# Antibody substitutions at the surface of a Strongyloides UPF0506 protein

The surface covered by the binder consisted of helical segments and adjoining loops of a UPF0506 domain-containing protein from Strongyloides, and carried charged, polar and hydrophobic side chains. The sequence used may represent one domain of the protein.

Target: MITLFLLASITIVNSKRYCGSQLKNFVAKTCGFAGEPTPCLKNNAENDLDELCCKNSCTINDVKRECCWTKSCLDRCYPGKKYNSGQVW

Starting antibody Fv: VH: QVQLQQPGAELVRPGASVKLSCKASGYDYNSDKVNWFKQRPDQGLEWIGRIWEVYNIIHYNQKFKDKAILTVDRSSSTAYMQLSSLTSEDSAVYYCTRKVYGDEPPQWIYYWGQGTSVTVSS VL: DVVMTQTPLSLPVSLGDQASISCRSSQTVESFFGTTDVHWYLQKPGQSPKLLIYKVSNRASGVPDRFSGSGSGTDFTLKISRVEAEDLGVYFCSQYLESDITFGGGTKLEIK

Folding the sequences together gives this model.
Amino acid sequence: MITLFLLASITIVNSKRYCGSQLKNFVAKTCGFAGEPTPCLKNNAENDLDELCCKNSCTINDVKRECCWTKSCLDRCYPGKKYNSGQVW
Amino acid sequence: QVQLQQPGAELVRPGASVKLSCKASGYDYNSDKVNWFKQRPDQGLEWIGRIWEVYNIIHYNQKFKDKAILTVDRSSSTAYMQLSSLTSEDSAVYYCTRKVYGDEPPQWIYYWGQGTSVTVSS
Amino acid sequence: DVVMTQTPLSLPVSLGDQASISCRSSQTVESFFGTTDVHWYLQKPGQSPKLLIYKVSNRASGVPDRFSGSGSGTDFTLKISRVEAEDLGVYFCSQYLESDITFGGGTKLEIK
Repeated sequence: MITLFLLASITIVNSKRYCGSQLKNFVAKTCGFAGEPTPCLKNNAENDLDELCCKNSCTINDVKRECCWTKSCLDRCYPGKKYNSGQVW
Repeated sequence: QVQLQQPGAELVRPGASVKLSCKASGYDYNSDKVNWFKQRPDQGLEWIGRIWEVYNIIHYNQKFKDKAILTVDRSSSTAYMQLSSLTSEDSAVYYCTRKVYGDEPPQWIYYWGQGTSVTVSS
Repeated sequence: DVVMTQTPLSLPVSLGDQASISCRSSQTVESFFGTTDVHWYLQKPGQSPKLLIYKVSNRASGVPDRFSGSGSGTDFTLKISRVEAEDLGVYFCSQYLESDITFGGGTKLEIK
């Protein structure tokens, strides 16, 4: 009887696989900024997130690491908006 | 400036193994990816694989899955590639690259090592 | 695997000529995020490759404006409007789709 083994294999998993539109939506929700329709990410983060989250699995914290709210990032992502560094609004 | 230090040359015998190193200097960023490439004069560039050590993810080109083993020593900022069961087909220049994020466009730069020339001869 | 077919293999030119190098992929090289990671490199003898053009059409820092990249879908082109001696070497296109990296076979730009 392997009943105890099955109970020991039930753990809370805080990582999940996200691909395609599911990944895009997860990133948009996690890295959302100031009502902008698209999130601002570190440059080239999309390829890293696809590899990590779709080909493997990732947590919300893994995605948060790729959000970028520095002045340099915000100027790149939202030209002309003149957001300040580190300020959410 | 960031530089990737690779040995200039390795002379090895058929059937042996060799362990190639790629040491970052001037920059110690342990979360970046390290890619390895093979270049033969007549064959262009081939991607061997990539190690993303912080996530314990290693992705090999299927062609090199049984040929190469990628590792990283965090304490020395040195990536390694071991090539096994060497043949004349393994004679090539081997490059390592590391992706470094910065403020200059494209805001990510692949730094290339100088390459290690591996010669397999009896 | 995505195959990058690069033509021509050798491109003899006179200084001041326009040069055009083609790279064709075996499938569309566009990520789900809408990015196209096709890059161009120049490798001079005895040196490692150096980035010239990234994401189809963007010049890397320090690259002269006589270099331009274009293309979409499966067809990509590098143009040099007026070839100079410092432009001689081997040009490679590359792509990065779904974490795999492949290169074209190279184009040697040389003086005729």

All structures were modelled, and the effect of each substitution was deduced from a prediction of the interface, not from measurement. Heavy- and light-chain residues carry the prefixes H: and L:, target residues have none, and numbering is sequential along each chain. Each design was built on and compared with the baseline, the best design up to that point. The starting Fv had no reliably modelled binding position.

## 1. Positions H:52 and H:99

W to F at position H:52 (CDR-H2), combined with K to Y at H:99 (CDR-H3), reduced predicted binding. The substitutions shrank an aromatic ring and removed a positive charge. Neither Fv could be placed reliably on the target, so contacts offered no explanation. The baseline was kept.

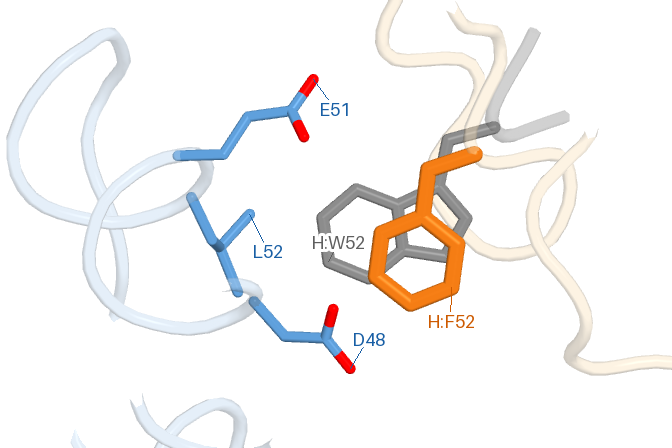
W to F at H:52 beside target D48, E51 and L52, with the old side chain gray, the new one orange and target residues blue. Each close-up shows one of several predicted models, with close polar atoms joined by dashes; the text follows the consensus of the predictions, so the two can differ.

## 2. Position L:33

F to L at position L:33 (CDR-L1) was favored by the calculation. A defined binding position emerged, with H:W52 and its neighbors no longer left without a dependable placement, and L:L33 resting against L41 and E46. The smaller, more flexible hydrophobic side chain may have fitted this surface more easily, although there were no reliable earlier contacts for comparison. This design became the baseline.

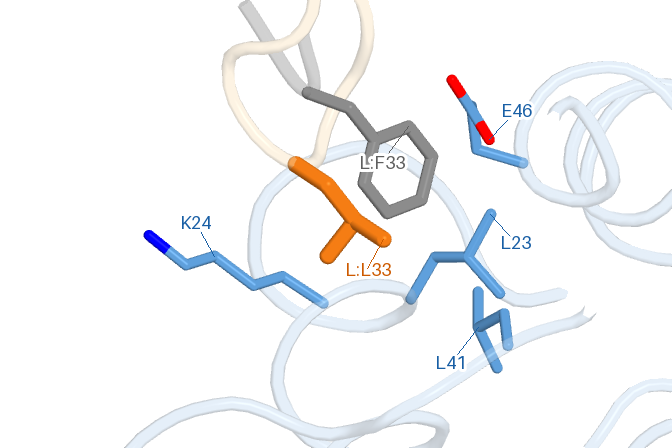
F to L at L:33, with target L23, K24, L41 and E46.

## 3. Position H:106

Predicted binding was essentially unchanged by P to L at position H:106 (CDR-H3). Proline had only grazed N43, and leucine found no consistent partner, suggesting that extra hydrophobic bulk had little to offer here. The substitution was not retained.

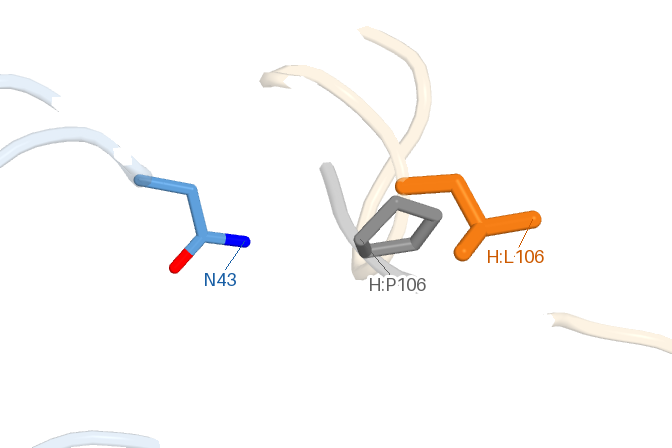
P to L at H:106, with target N43.

## 4. Positions H:55 and H:99

The calculation disfavored Y to F at position H:55 (CDR-H2) together with K to A at H:99. In the baseline, H:Y55 lay against L52 and hydrogen-bonded to R65, while H:K99 formed a salt bridge with D48. With the hydroxyl and the charge removed, the Fv could no longer be positioned reliably. Either loss may have been responsible, and the baseline stood.

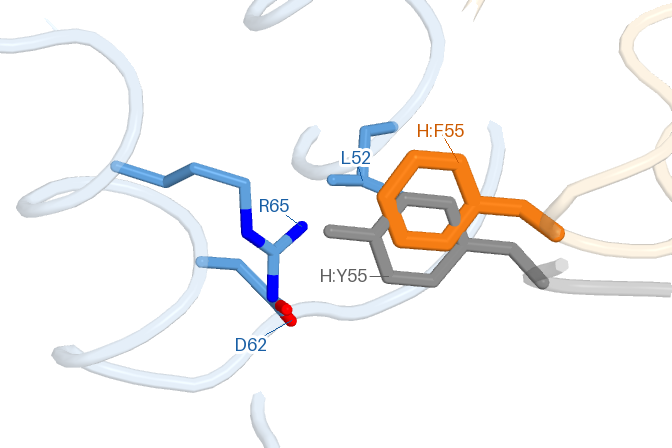
Y to F at H:55, with target L52, D62 and R65.

## 5. Positions H:106 and L:97

P to D at position H:106 and L to F at L:97 (CDR-L3) together improved predicted binding. Neither new residue contacted the target consistently, and both the marginal proline contact with N43 and a salt bridge from L:D100 to K55 disappeared. The contacts therefore did not explain the gain. Both substitutions were carried forward.

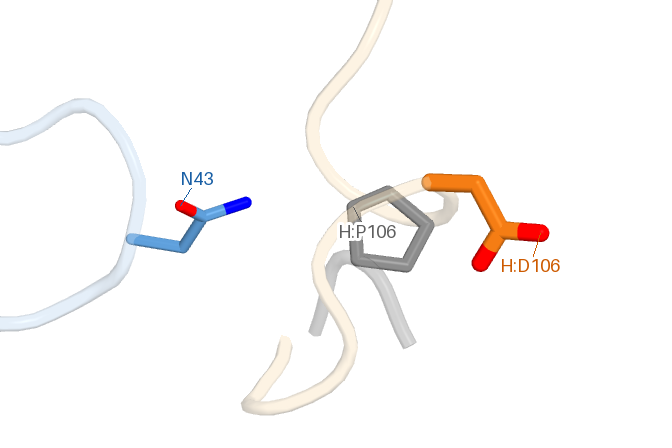
P to D at H:106, with target N43.

## 6. Positions H:103, L:32, L:35 and L:99

This design combined D to G at position H:103, F to I at L:32, T to M at L:35 and S to N at L:99, and predicted binding was greatly reduced. No dependable binding position remained. Previously, L:F32 had nestled among L23, K24, V27, E46, L49 and D50, and L:T35 had hydrogen-bonded to E46. L:S99 had touched E51 and K55, whereas H:D103 only brushed S72. Losing the aromatic ring or the threonine hydroxyl was a plausible cause, but neither was isolated. The baseline was kept.

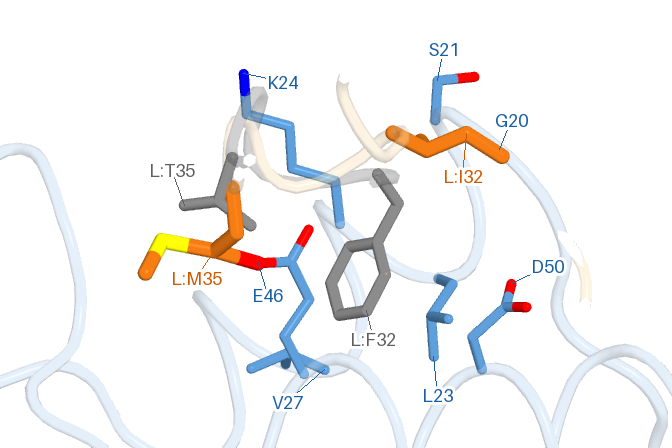
F to I at L:32 and T to M at L:35, with target G20, S21, L23, K24, V27, E46 and D50.

## 7. Position H:52

W to H at position H:52 was computed to be strongly unfavorable. Tryptophan had covered D48, E51 and L52; histidine still touched D48 and hydrogen-bonded to E51, but no longer reached L52. Nearby, H:I57 shifted from N56 to L52, and H:K33 lost its salt bridge with E51 while gaining contact with D48. L:S99 acquired a hydrogen bond to the E51 backbone. The new bonds apparently could not replace the broad indole ring and the salt bridge, and H:W52 was retained.

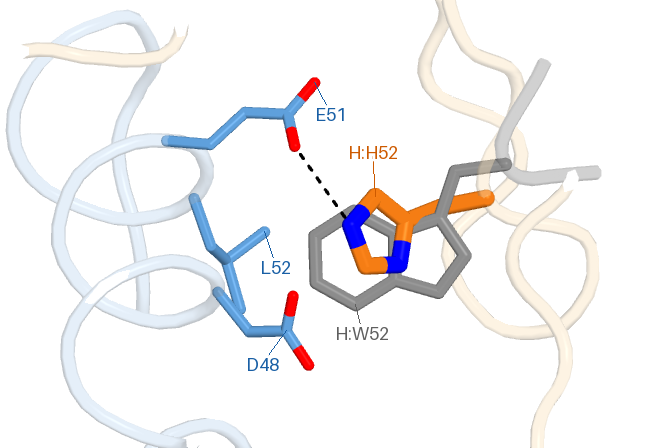
W to H at H:52, with target D48, E51 and L52.

## 8. Positions H:101, L:31, L:37 and L:98

Y to H at position H:101, S to T at L:31, D to F at L:37 and E to S at L:98 were jointly favored by the calculation. L:D37 had hydrogen-bonded to N47 but placed a negative charge near E46; phenylalanine removed that charge and lay against N44 and N47. L:T31 added a hydrogen bond to its existing contact with E46, while L:98 remained peripheral. L:L33 also reached K24, and the L:Y96 backbone bonded to N47.

These gains came despite the loss of the H:Y101 hydrogen bond to D48 and the L:K55 salt bridge with E46. Relief of repulsion near the acidic helix may have helped, but no single substitution could be credited. All four entered the baseline.

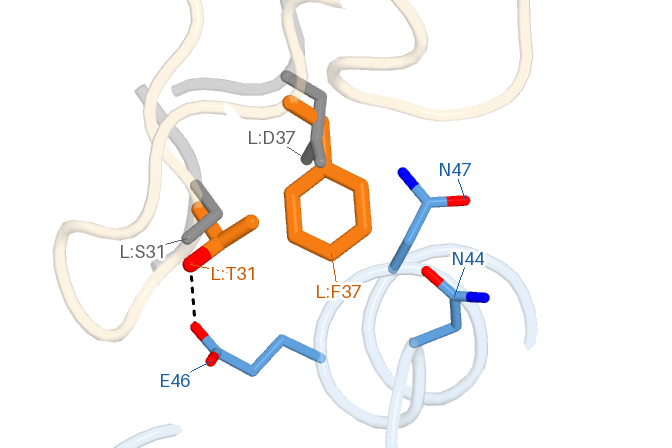
D to F at L:37 and S to T at L:31, with target N44, E46 and N47.

## 9. Positions H:57, L:32, L:96 and L:99

I to E at position H:57, F to Y at L:32, Y to S at L:96 and S to T at L:99 sharply reduced predicted binding. The baseline contacts of H:I57 with N56, L:F32 with its largely hydrophobic patch, L:Y96 with N47 and L:S99 with K55 gave way to an uncertain placement. A hydroxyl may have been poorly accommodated near L23, V27 and L49, though the other substitutions confounded this reading. None was retained.

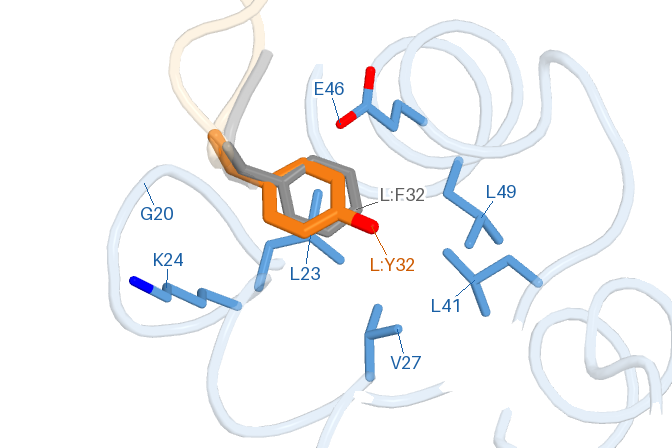
F to Y at L:32, with target G20, L23, K24, V27, L41, E46 and L49.

## 10. Positions H:57 and L:32

The pairing of I to Q at position H:57 with F to L at L:32 was strongly disfavored by the calculation, and the Fv again lacked a reliable placement. Leucine preserved hydrophobicity but not the flat ring that had met L23, V27 and L49, while glutamine put a polar group where isoleucine had touched N56. Either could have mattered, and the baseline stood.

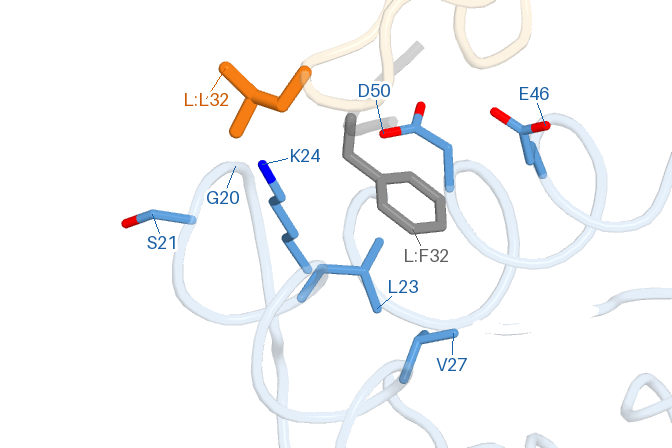
F to L at L:32, overlaid on the earlier design's binding position, with target G20, S21, L23, K24, V27, E46 and D50.

## 11. Position L:32

On its own, F to S at position L:32 greatly reduced predicted binding. Serine left the patch that phenylalanine had occupied and hydrogen-bonded to D50 and the G20 backbone. L:L33 gained contact with L23, but L:T31 lost its hold on E46. This isolated substitution suggested that the phenyl ring both covered hydrophobic surface and positioned CDR-L1, roles that small polar contacts did not fulfill. L:F32 was kept.

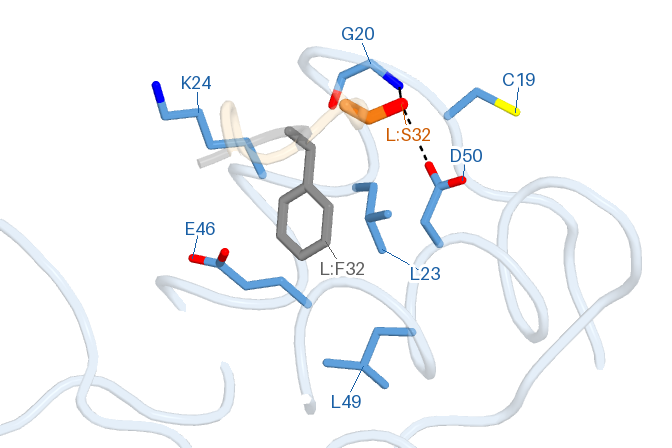
F to S at L:32, with target C19, G20, L23, K24, E46, L49 and D50.

## 12. Position H:108

W to T at position H:108 (CDR-H3) left predicted binding about the same. Tryptophan had rested on N43; threonine hydrogen-bonded to it and touched N44. This polar loop apparently did not require a large ring. The baseline remained in place.

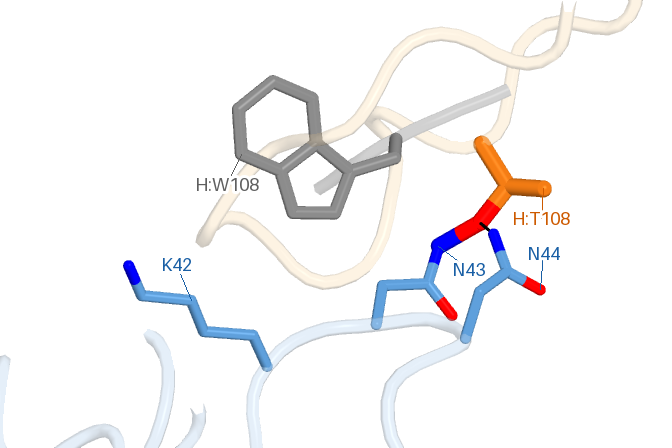
W to T at H:108, with target K42, N43 and N44.

## 13. Positions H:108 and L:98

W to A at position H:108 with S to L at L:98 was computed to be roughly neutral. Alanine gave up the N43 contact, while leucine settled against D50 and C54, where serine had only skimmed N47, D50 and K55. New hydrogen bonds linked the L:F32 backbone to D50 and L:Y96 to E51, and L:F37 reached E46. Gains and losses may have cancelled, or both positions may have been tolerant. Neither substitution was adopted.

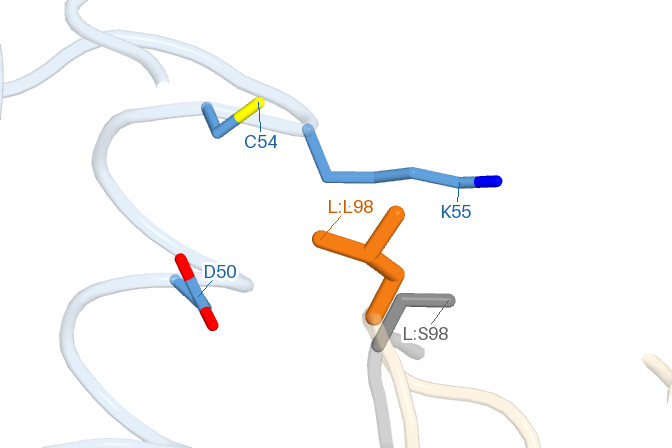
S to L at L:98, with target D50, C54 and K55.

## 14. Positions L:32 and L:34

F to H at position L:32 and G to R at L:34 were together computed to be highly unfavorable. Like serine, histidine abandoned the hydrophobic patch, lying against G20, D50 and C54 and hydrogen-bonding to G20 and D50. Arginine made no consistent contact where glycine had grazed E46. L:T31 again lost E46, although L:T35 and L:F37 gained contact with it and L:L33 reached L23. The resemblance to design 11 implicated the polar replacement of L:F32, without excluding a cost from arginine. The baseline was kept.

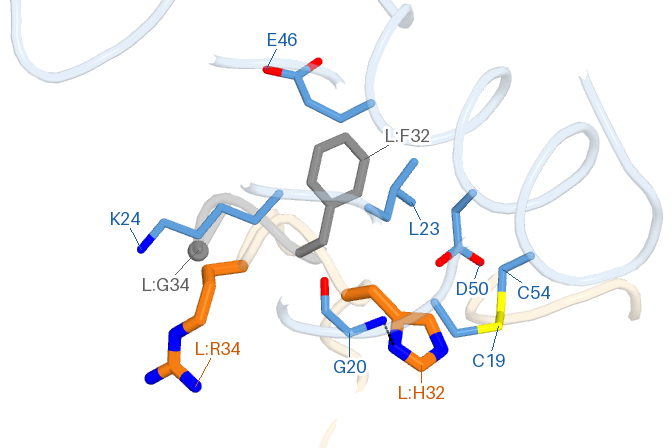
F to H at L:32 and G to R at L:34, with target C19, G20, L23, K24, E46, D50 and C54.

## 15. Position L:96

Predicted binding was improved by Y to D at position L:96 (CDR-L3). Aspartate kept the backbone hydrogen bond to N47 but lost the side-chain contacts tyrosine had made there. Elsewhere, H:Y55 regained its hydrogen bond to R65, and H:P105 came to rest against K42 and C68. Removing the bulky ring may have let the heavy chain seat more closely, since aspartate itself added no contact. The substitution was retained.

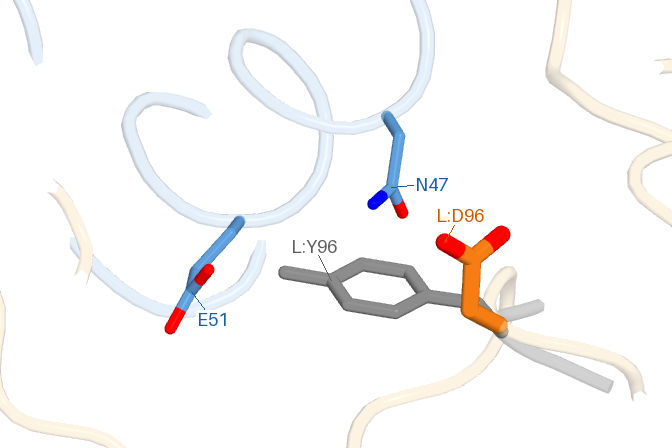
Y to D at L:96, with target N47 and E51.

## Final design and preferences of the target

Design 15 was the best overall, carrying the substitutions from designs 2, 5, 8 and 15. Its predicted binding was greatly improved over the starting Fv, and its interface was modelled with moderate confidence.

Final Fv: VH: QVQLQQPGAELVRPGASVKLSCKASGYDYNSDKVNWFKQRPDQGLEWIGRIWEVYNIIHYNQKFKDKAILTVDRSSSTAYMQLSSLTSEDSAVYYCTRKVHGDEPDQWIYYWGQGTSVTVSS VL: DVVMTQTPLSLPVSLGDQASISCRSSQTVETFLGTTFVHWYLQKPGQSPKLLIYKVSNRASGVPDRFSGSGSGTDFTLKISRVEAEDLGVYFCSQDFSSDITFGGGTKLEIK

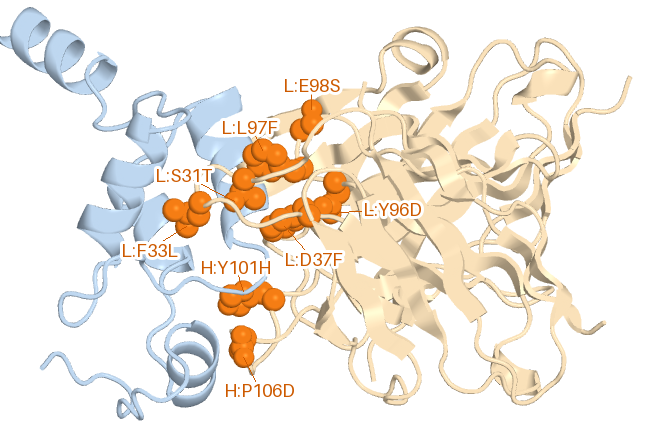
The final complex, with the target pale blue, the binder pale orange and side chains that differ from the start as orange spheres.

The predictions most clearly favored phenylalanine at L:32, against L23, V27 and L49, and tryptophan at H:52, across D48, E51 and L52. Every design that replaced either was disfavored, although only serine at L:32 and histidine at H:52 were tested alone. Leucine was preferred to phenylalanine at L:33, and aspartate to tyrosine at L:96, where the backbone bound N47.

The final model met the acidic helix with positive charges: H:K33 and H:K99 paired with D48, and H:K33 and H:R50 with E51. E46 accepted hydrogen bonds from L:T31 and L:T35, with uncharged L:F37 alongside. H:Y55 bonded to D62 and R65, while H:D106 and L:F97, initially without steady partners, now formed a salt bridge with R76 and touched N47 and D50, respectively. The individual contributions of these residues were not isolated, and H:108 appeared tolerant.

Overall, the predictions favored preserving both aromatic anchors and surrounding the acidic residues with positive charges and hydrogen-bond donors. They argued against trading those anchors for smaller polar side chains, even ones that form new hydrogen bonds, and more tentatively against placing a carboxylate beside E46.